Mutating a minibinder against MacB

The target is MacB from Bacillota, the ATP-binding/permease protein of a macrolide exporter; the sequence here may cover just one domain. The binding site spans helices, a strand and loops, with many hydrophobic side chains among polar groups.

Target sequence: MIEISKLNKYYKVGKGKMHALKDIDLTIKDGESLAIQGKSGAGKSTLMHIMGLLDSYDSGSLKIDGQEIKGLSDGKLATIRNQKIGFVMQDFSLLDHKSVIMNVMLPLYFNHKYSFKKMNKLALEALERVGIKEQANKKANQLSGGQRQRVAIARAIISKPEIILADEPTGALDSETSVEIMNLLKELNEKNGITLIVITHDDSVADYCKRKIIVKDGCIVE

Starting binder, 63 residues: GKSPEEQIEDAVKNLPGPFAQVATIRVIAASDRPKELAKVFRDASKKMGIEPEEDRVLYFLKR

A model of the two together, with the target as the first chain:
């Protein structure tokens, strides 16, 4: 569960400050699907980065599973981020000349507790979950955009996160492929109980989520 | 602008784990100093509570 209370964020702009997020109040329950909409520059990406523990905030409270985030060490933040949050972004960020399965196992690969055999098993299970297991041995540069996004989603879920944060997850895809990817994310939410948070400017993408909010001028307005 | 060391350190600090790993592998693969840069990745990750094995980074590059 994500709990945000009276959260404020400022950015330095020249010699002054921009009030990027203004007294944000937002609670997201486990297993919810939430779309965050708004115009470019409204604060959507700022709010996403803060919830993803990628950026700090200046005042107020952020709790993840009852844990206050402010004041935690960088190591503690990284641990929470890596265990609880899977990220899906418009830029797939895949290693083009490596196999699909090697890309999917990256979150586990540099962890001392996983054998190569265990990592392969977990990566194949994640690929099967996203319907691309048959492509496991292809190089990522041999895939369509939709197939690449399925690989990125498999990579996001291999560590079994509680939350998927999806930032414009279909922004680089045609409309038909976008429907396929959003149905996959919806299935992960509805059947696996993963909390889904989608940042988008597209109403048709937002309609895949049961709850929608709009960010305008640093404020939640719905 | 940034040195390979700075690029790896910034990626580890500012990106989600898998995105930092991709960025790091790209930097190391473009370098003639893979062992040295793998140590930079390990040291930066240790500050973040994660200790990737140097040998695993180098092995990954070969595959």
């Amino acid at each position: 569960m994500i709990e945000i209370s009276k959260l404020n964020k400022y950015y330095k702009v020249g010699k002054g400050k921009m009030h990027a997020l203004k007294d944000i109040d937002l609670t997201i329950k486990d297993g919810e699907s939430l779309a965050i909409q708004g115009k470019s520059g409204a604060g959507k990406s700022t709010l996403m980065h803060i919830m993803g523990l990628l950026d700090s905030y200046d005042s107020g409270s952020l709790k993840i599973d009852g844990q206050e985030i402010k004041g935690l060490s960088d190591g503690k933040l990284a641990t929470i981020r890596n265990q609880k949050i899977g990220f899906v972004m418009q830029d797939f960020s895949l290693l083009d000349h490596k196999s699909v399965i090697m890309n999917v196992m990256l979150p586990l690969y540099f962890n001392h507790k996983y054998s190569f055999k265990k990592m392969n098993k977990l990566a194949l299970e994640a690929l099967e979950r996203v319907g691309i297991k048959e492509q496991a041995n292809k190089k990522a540069n041999q895939l369509s955009g939709g197939q690449r996004q399925r690989v990125a989603i498999a990579r996001a879920i291999i560590s079994k996160p509680e939350i998927i944060l999806a930032d414009e997850p279909t922004g680089a895809l045609d409309s038909e492929t976008s429907v396929e990817i959003m149905n996959l994310l919806k299935e992960l939410n509805e059947k696996n109980g993963i909390t889904l948070i989608v940042i988008t400017h597209d109403d048709s993408v937002a309609d895949y989520c049961k709850r929608k909010i709009i960010v305008k001028d640093g404020c939640i307005v719905e | 602008g940034k040195s390979p060391e700075e690029q790896i350190e910034d990626a580890v600090k500012n990106l989600p784990g898998p995105f930092a790993q991709v960025a790091t592998i790209r930097v190391i693969a473009a370098s003639d100093r893979p062992k040295e840069l793998a140590k930079v990745f390990r040291d930066a990750s240790k500050k973040m509570g994660i200790e990737p094995e140097e040998d695993r980074v180098l092995y990954f590059l070969k595959r």

None of these binders has been made or assayed, and all structures and binding effects are predictions. Each mutant is built from and compared with the working design, the best so far. Residues belong to the binder unless marked as the target's.

1. What comes of changing methionine 48 to serine and glutamate 53 to serine? The pair is expected to help and becomes the working design. In helix 3, position 48 gives up packing on the target's Asp74 and Ala78. Loop position 53 trades its contacts with target His112 for a backbone-to-backbone hydrogen bond with target Phe110, and Arg56 gains a bond to the backbone of target Asn111. The loop may sit more snugly.

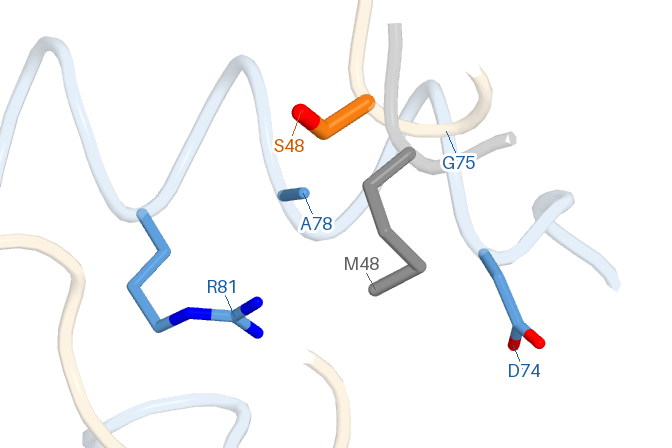
Methionine 48 (old side chain, gray) to serine (new, orange), with target Asp74, Gly75, Ala78 and Arg81 in blue. Only one of the repeated predictions is pictured each time, with dashes for its possible hydrogen bonds; the description keeps to bonds found in a majority of the models.

2. What if serine 48 returns to methionine? Little change is expected, and the working design keeps serine. Met48 regains target Asp74, while Ile50 loses target Asn82. Since either residue serves at 48, the earlier gain probably comes from Ser53.

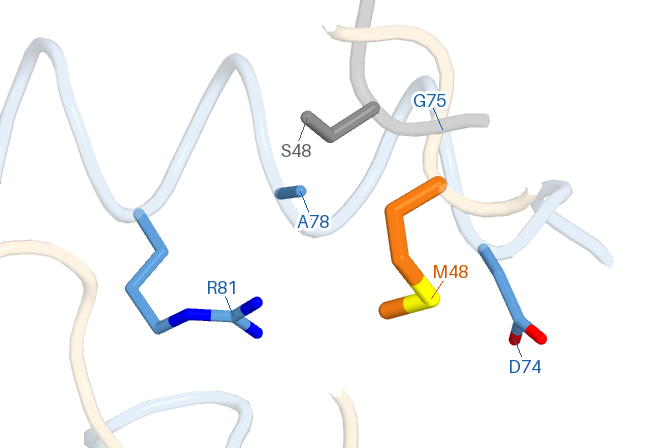
Serine 48 to methionine, near target Asp74 and Ala78.

3. How does a mutant with proline 16 to phenylalanine, phenylalanine 19 to valine and glutamine 21 to leucine fare? These mutations are expected to hurt badly. In the working design, Pro16 in a loop and Phe19 in helix 2 cover the target's Phe87 and Met89, while Gln21 lies against its Leu106 and Phe110. The mutant cannot be placed reliably, so no single cause emerges, though hydrophobic character alone seems insufficient.

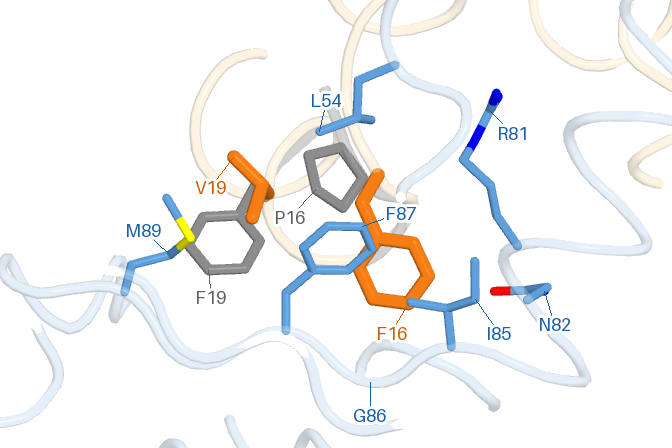
Proline 16 to phenylalanine and phenylalanine 19 to valine, with target Leu54, Phe87 and Met89.

4. What about arginine 56 to isoleucine, valine 57 to leucine and leucine 61 to histidine, all in helix 4? The set is expected to hurt severely. Arg56 hydrogen-bonds to the target backbone at Tyr109, Asn111 and Tyr114, Val57 touches target Phe110, and the Leu61 backbone bonds to target Lys98. The mutant's binding mode is uncertain. Isoleucine cannot replace arginine's side-chain bonds, which may contribute.

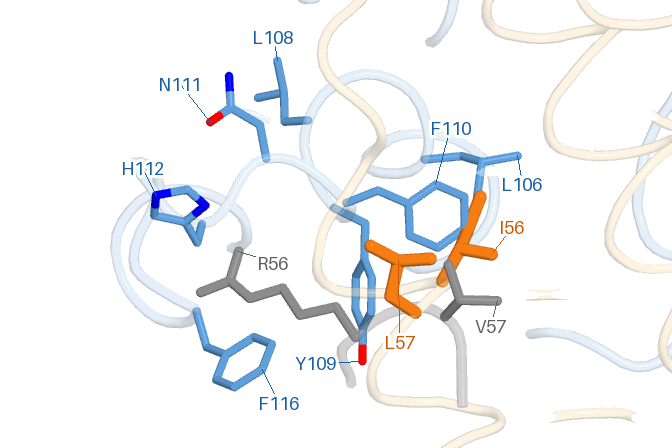
Arginine 56 to isoleucine and valine 57 to leucine, overlaid on the earlier pose near target Tyr109, Phe110 and Asn111.

5. What follows from asparagine 14 to tyrosine, phenylalanine 19 to alanine and arginine 26 to leucine? Together they are expected to hurt greatly, and no dependable complex results. Asn14 in helix 1 only grazes target Leu54. Likelier causes are the loss of the ring against target Phe87 and Met89, and of Arg26's hydrogen bond to the backbone of target Leu94.

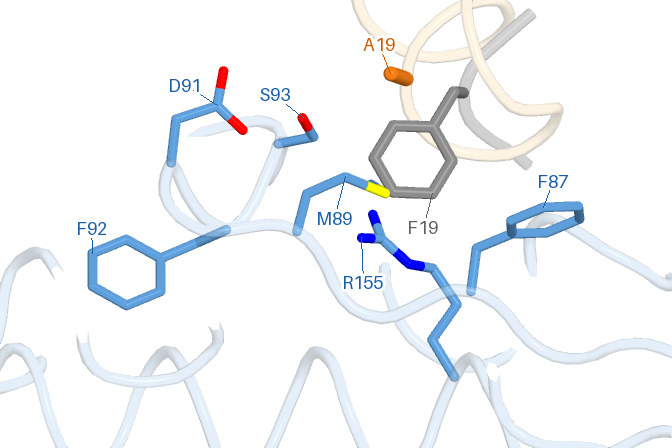
Phenylalanine 19 to alanine, with target Phe87, Met89 and Ser93.

6. How do phenylalanine 41 to valine and arginine 56 to alanine affect binding? They are expected to hurt it badly. Phe41 in helix 3 and Arg56 both rest against target Phe110. Shortening them plausibly uncovers that ring and removes arginine's hydrogen bonds, but the mutant's placement is too doubtful to confirm this.

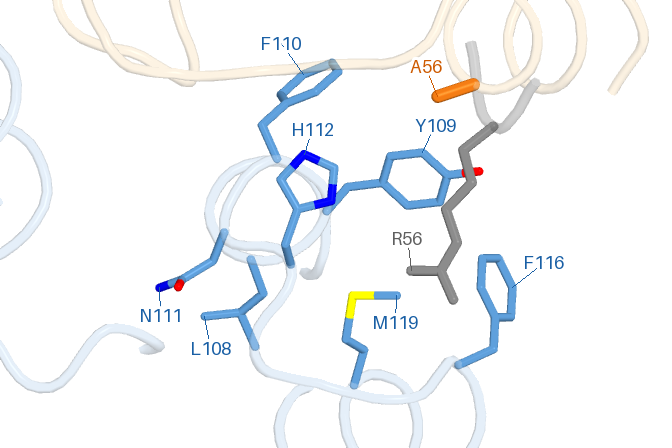
Arginine 56 to alanine, with target Tyr109, Phe110, Asn111 and His112.

7. What does phenylalanine 60 to lysine do alone? This mutation is expected to hurt severely. From helix 4, Phe60 nestles among the target's Leu95, Lys98, Met102, Leu106, Tyr109 and Phe110. With lysine, the binder finds no convincing position, probably because a flexible, positive side chain suits neither this hydrophobic patch nor the target's nearby lysine.

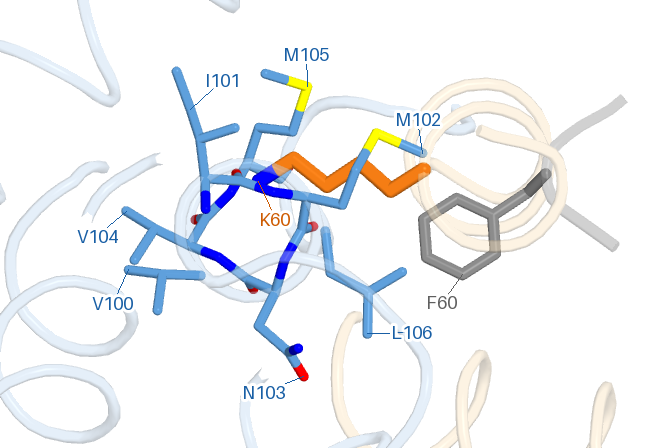
Phenylalanine 60 to lysine, overlaid on the earlier pose near target Met102 and Leu106.

8. What is the effect of lysine 47 to glycine, in helix 3? It is expected to help, and the working design takes it on. Position 47 loses its backbone bond to target Gly75, and the bonds from Ser53 to target Phe110 and Arg56 to target Asn111 also go. In exchange, the Ser48 backbone bonds to target Asn82, Ile50 shifts onto target Phe110, and Glu51 pairs backbones with that same residue. Glycine's flexibility may let the following loop settle differently.

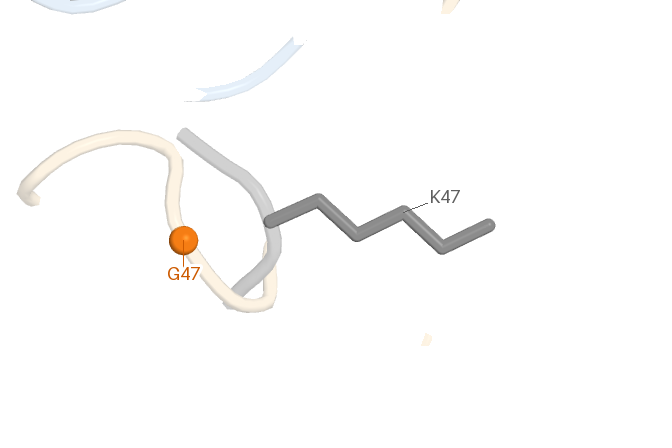
Lysine 47 to glycine, with no target residue near enough to draw.

9. What happens with leucine 15 to phenylalanine and phenylalanine 60 to tryptophan? The pair is expected to hurt greatly. Loop position 15 stays at the fringe, near target Leu54. Trp60 keeps most of phenylalanine's contacts, losing only the packing on target Lys98. The larger rings may fit poorly, but the contacts do not explain so large a drop.

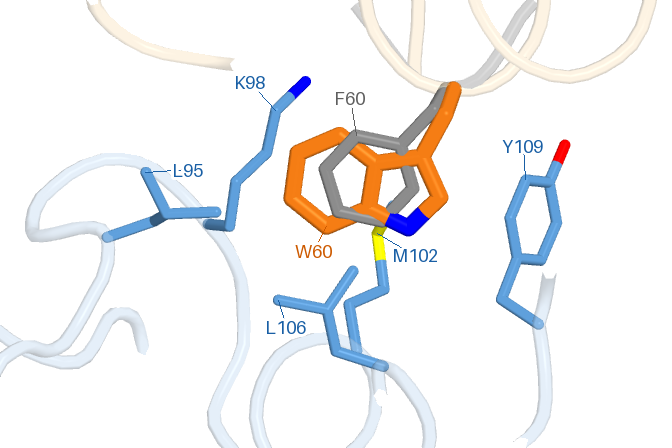
Phenylalanine 60 to tryptophan, among target Leu95, Lys98, Met102, Leu106 and Tyr109.

10. Where do serine 48 to methionine, proline 52 to valine and tyrosine 59 to aspartate lead? They are expected to help, and all are carried forward. In helix 4, Tyr59 only brushes target Tyr109, whereas Asp59 hydrogen-bonds to it, a natural role for a carboxylate. Met48 meets target Asp74, and Val52 keeps proline's contact with target Phe110. Ile50 leaves that ring and Glu51 loses its backbone bonds, but Ser53 bonds to target Phe110 again and Asp55 to target His112. The new polar contacts may explain the gain, though no mutation is isolated.

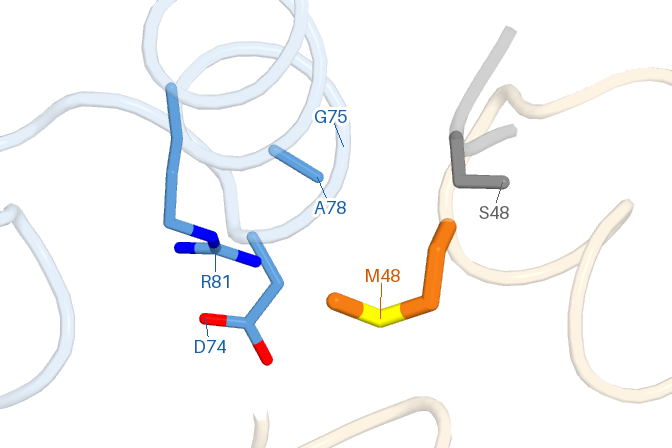
Serine 48 to methionine, with target Asp74, Gly75 and Ala78.

11. What of phenylalanine 19 to tryptophan, phenylalanine 41 to valine and arginine 63 to serine? This combination is expected to hurt badly. Trp19 retains the old packing and adds a hydrogen bond to target Ser93. However, Val41 no longer reaches target Phe110, and the terminal Ser63 keeps target Met102 but loses target Phe116. Lost packing may outweigh the added bond.

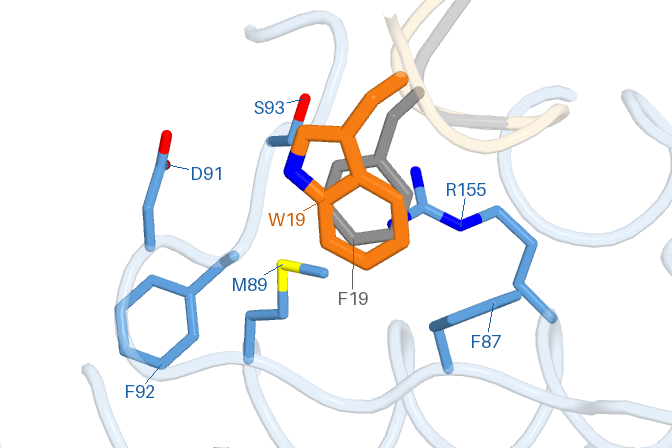
Phenylalanine 19 to tryptophan, with target Phe87, Met89 and Ser93.

12. How does the binder respond to isoleucine 25 to asparagine and phenylalanine 60 to valine? These are expected to hurt severely. Ile25 in helix 2 and Phe60 both contact the target's Leu95 and Phe110. The mutant yields no trustworthy arrangement, presumably because one side chain turns polar and the other shrinks over the same hydrophobic surface.

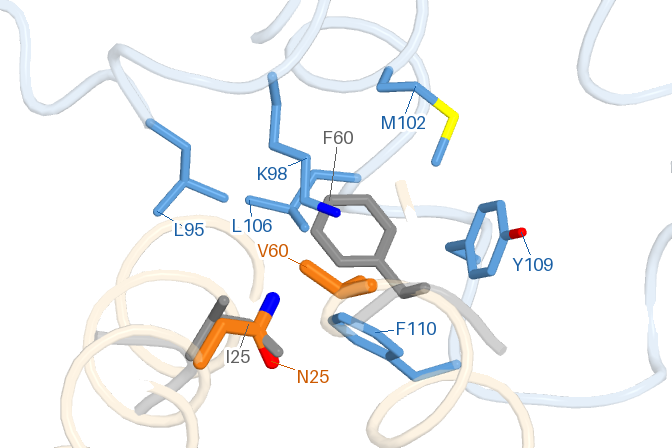
Isoleucine 25 to asparagine and phenylalanine 60 to valine, overlaid on the earlier pose near target Leu95, Leu106 and Phe110.

13. What results from leucine 15 to glutamate, glutamine 21 to tyrosine and phenylalanine 60 to valine? The set is expected to hurt. Glu15 remains peripheral, and Tyr21 adds target Pro107 to glutamine's contacts. Val60 keeps its backbone bond and touches target Tyr109 and Phe110, but loses the target's Leu95, Met102 and Leu106, a likely cost. The drop is milder than in the previous mutant, perhaps because Ile25 remains or Tyr21 compensates.

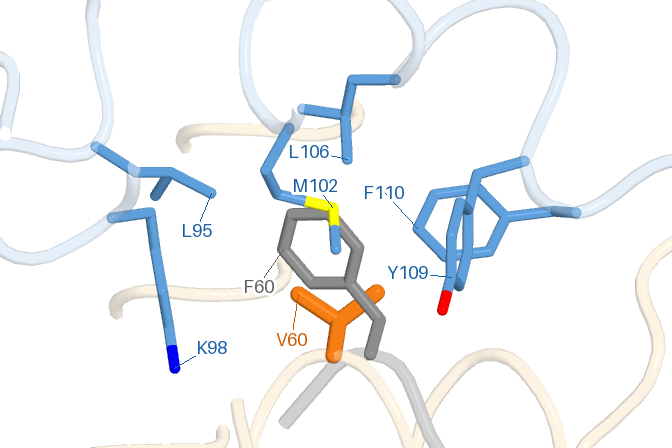
Phenylalanine 60 to valine, with target Leu95, Met102, Leu106 and Tyr109.

14. How do glutamine 21 to phenylalanine, isoleucine 50 to glutamine and aspartate 59 to tyrosine fare? They are expected to hurt greatly. Phe21 adds contact with target Tyr109, and Gln50 with target Phe110, while position 59 swaps its hydrogen bond to target Tyr109 for packing on target Phe116. Elsewhere, Pro18, Ile25 and Glu51 lose the target's Arg155, Phe110 and Asn111, respectively, suggesting that local gains disturb the wider fit.

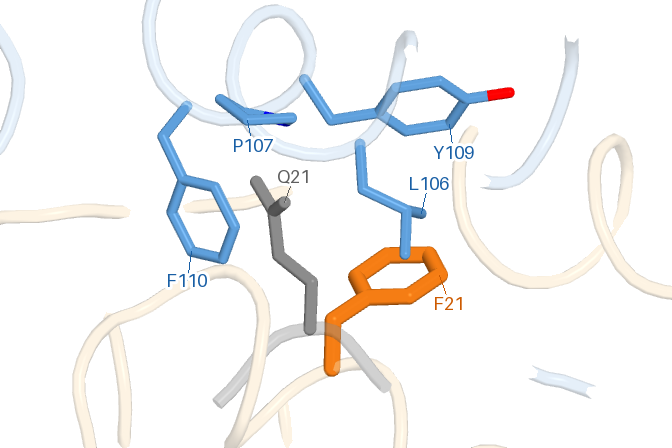
Glutamine 21 to phenylalanine, with target Leu106, Tyr109 and Phe110.

15. What do valine 22 to aspartate and aspartate 59 to glutamate bring? The two are expected to hurt badly. In helix 2, Asp22 still lies against target Ser93 and Leu95, probably burying a charge where valine is nonpolar. The longer Glu59 touches target Phe116 instead of bonding to target Tyr109. Either change could contribute.

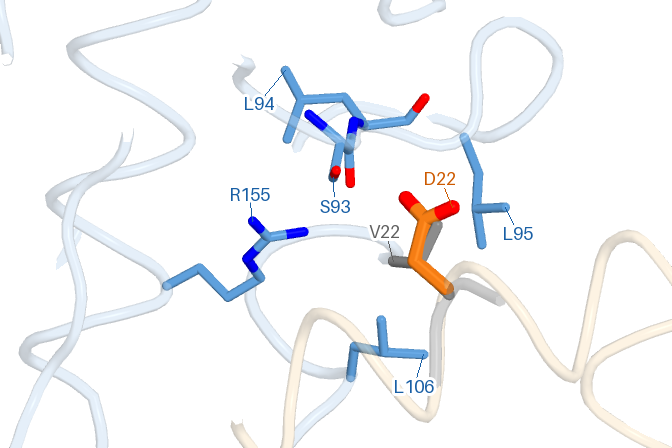
Valine 22 to aspartate, with target Ser93, Leu94 and Leu95.

16. What comes of glycine 49 to asparagine and glutamate 51 to arginine, in the loop after helix 3? They are expected to make little difference, so the working design stands. Asn49 packs against target Gly75 and hydrogen-bonds to target Thr79, while Arg51 touches target Asn111 as glutamate does. The new bond may simply replace one to water.

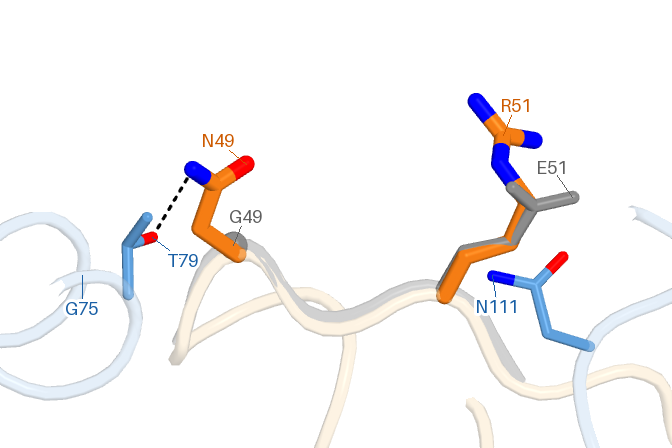
Glycine 49 to asparagine and glutamate 51 to arginine, with target Gly75, Thr79 and Asn111.

The best design overall is mutant 10, predicted to be far better than the start, with a confidently modelled interface. Its net mutations are lysine 47 to glycine, proline 52 to valine, glutamate 53 to serine and tyrosine 59 to aspartate.

Final sequence: GKSPEEQIEDAVKNLPGPFAQVATIRVIAASDRPKELAKVFRDASKGMGIEVSEDRVLDFLKR

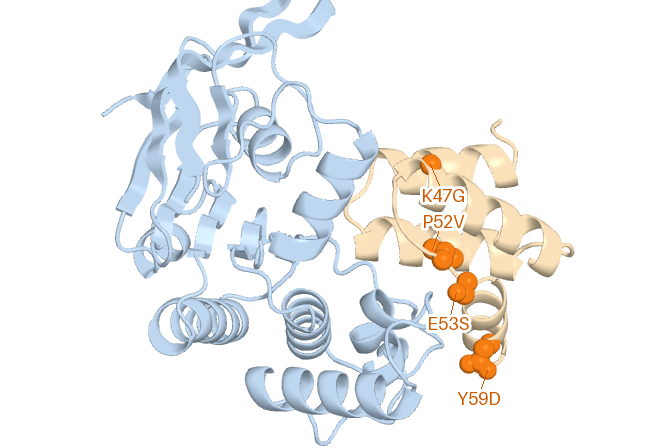
The final complex, with the target pale blue, the binder pale orange and side chains that differ from the start as orange spheres.

The predictions favor closely fitted nonpolar side chains over this target's hydrophobic surface. The clearest case is Phe60, against the target's Leu95, Met102, Leu106 and Tyr109. Evidence from combined mutations also supports Pro16 and Phe19 over target Phe87, Val22 and Ile25 on target Leu95, and Phe41 on target Phe110.

Around that core, they favor hydrogen bonds from Arg26 and Arg56 to the target backbone and from a short Asp59 to target Tyr109, along with glycine at 47 and a small serine at 53. Positions 48, 49 and 51 tolerate the alternatives tried. The predictions argue against a charge at 60 and, less directly, against shrinking core side chains, making 22 or 25 polar, or adding bulk at 19, 21 or 60, even where new contacts appear.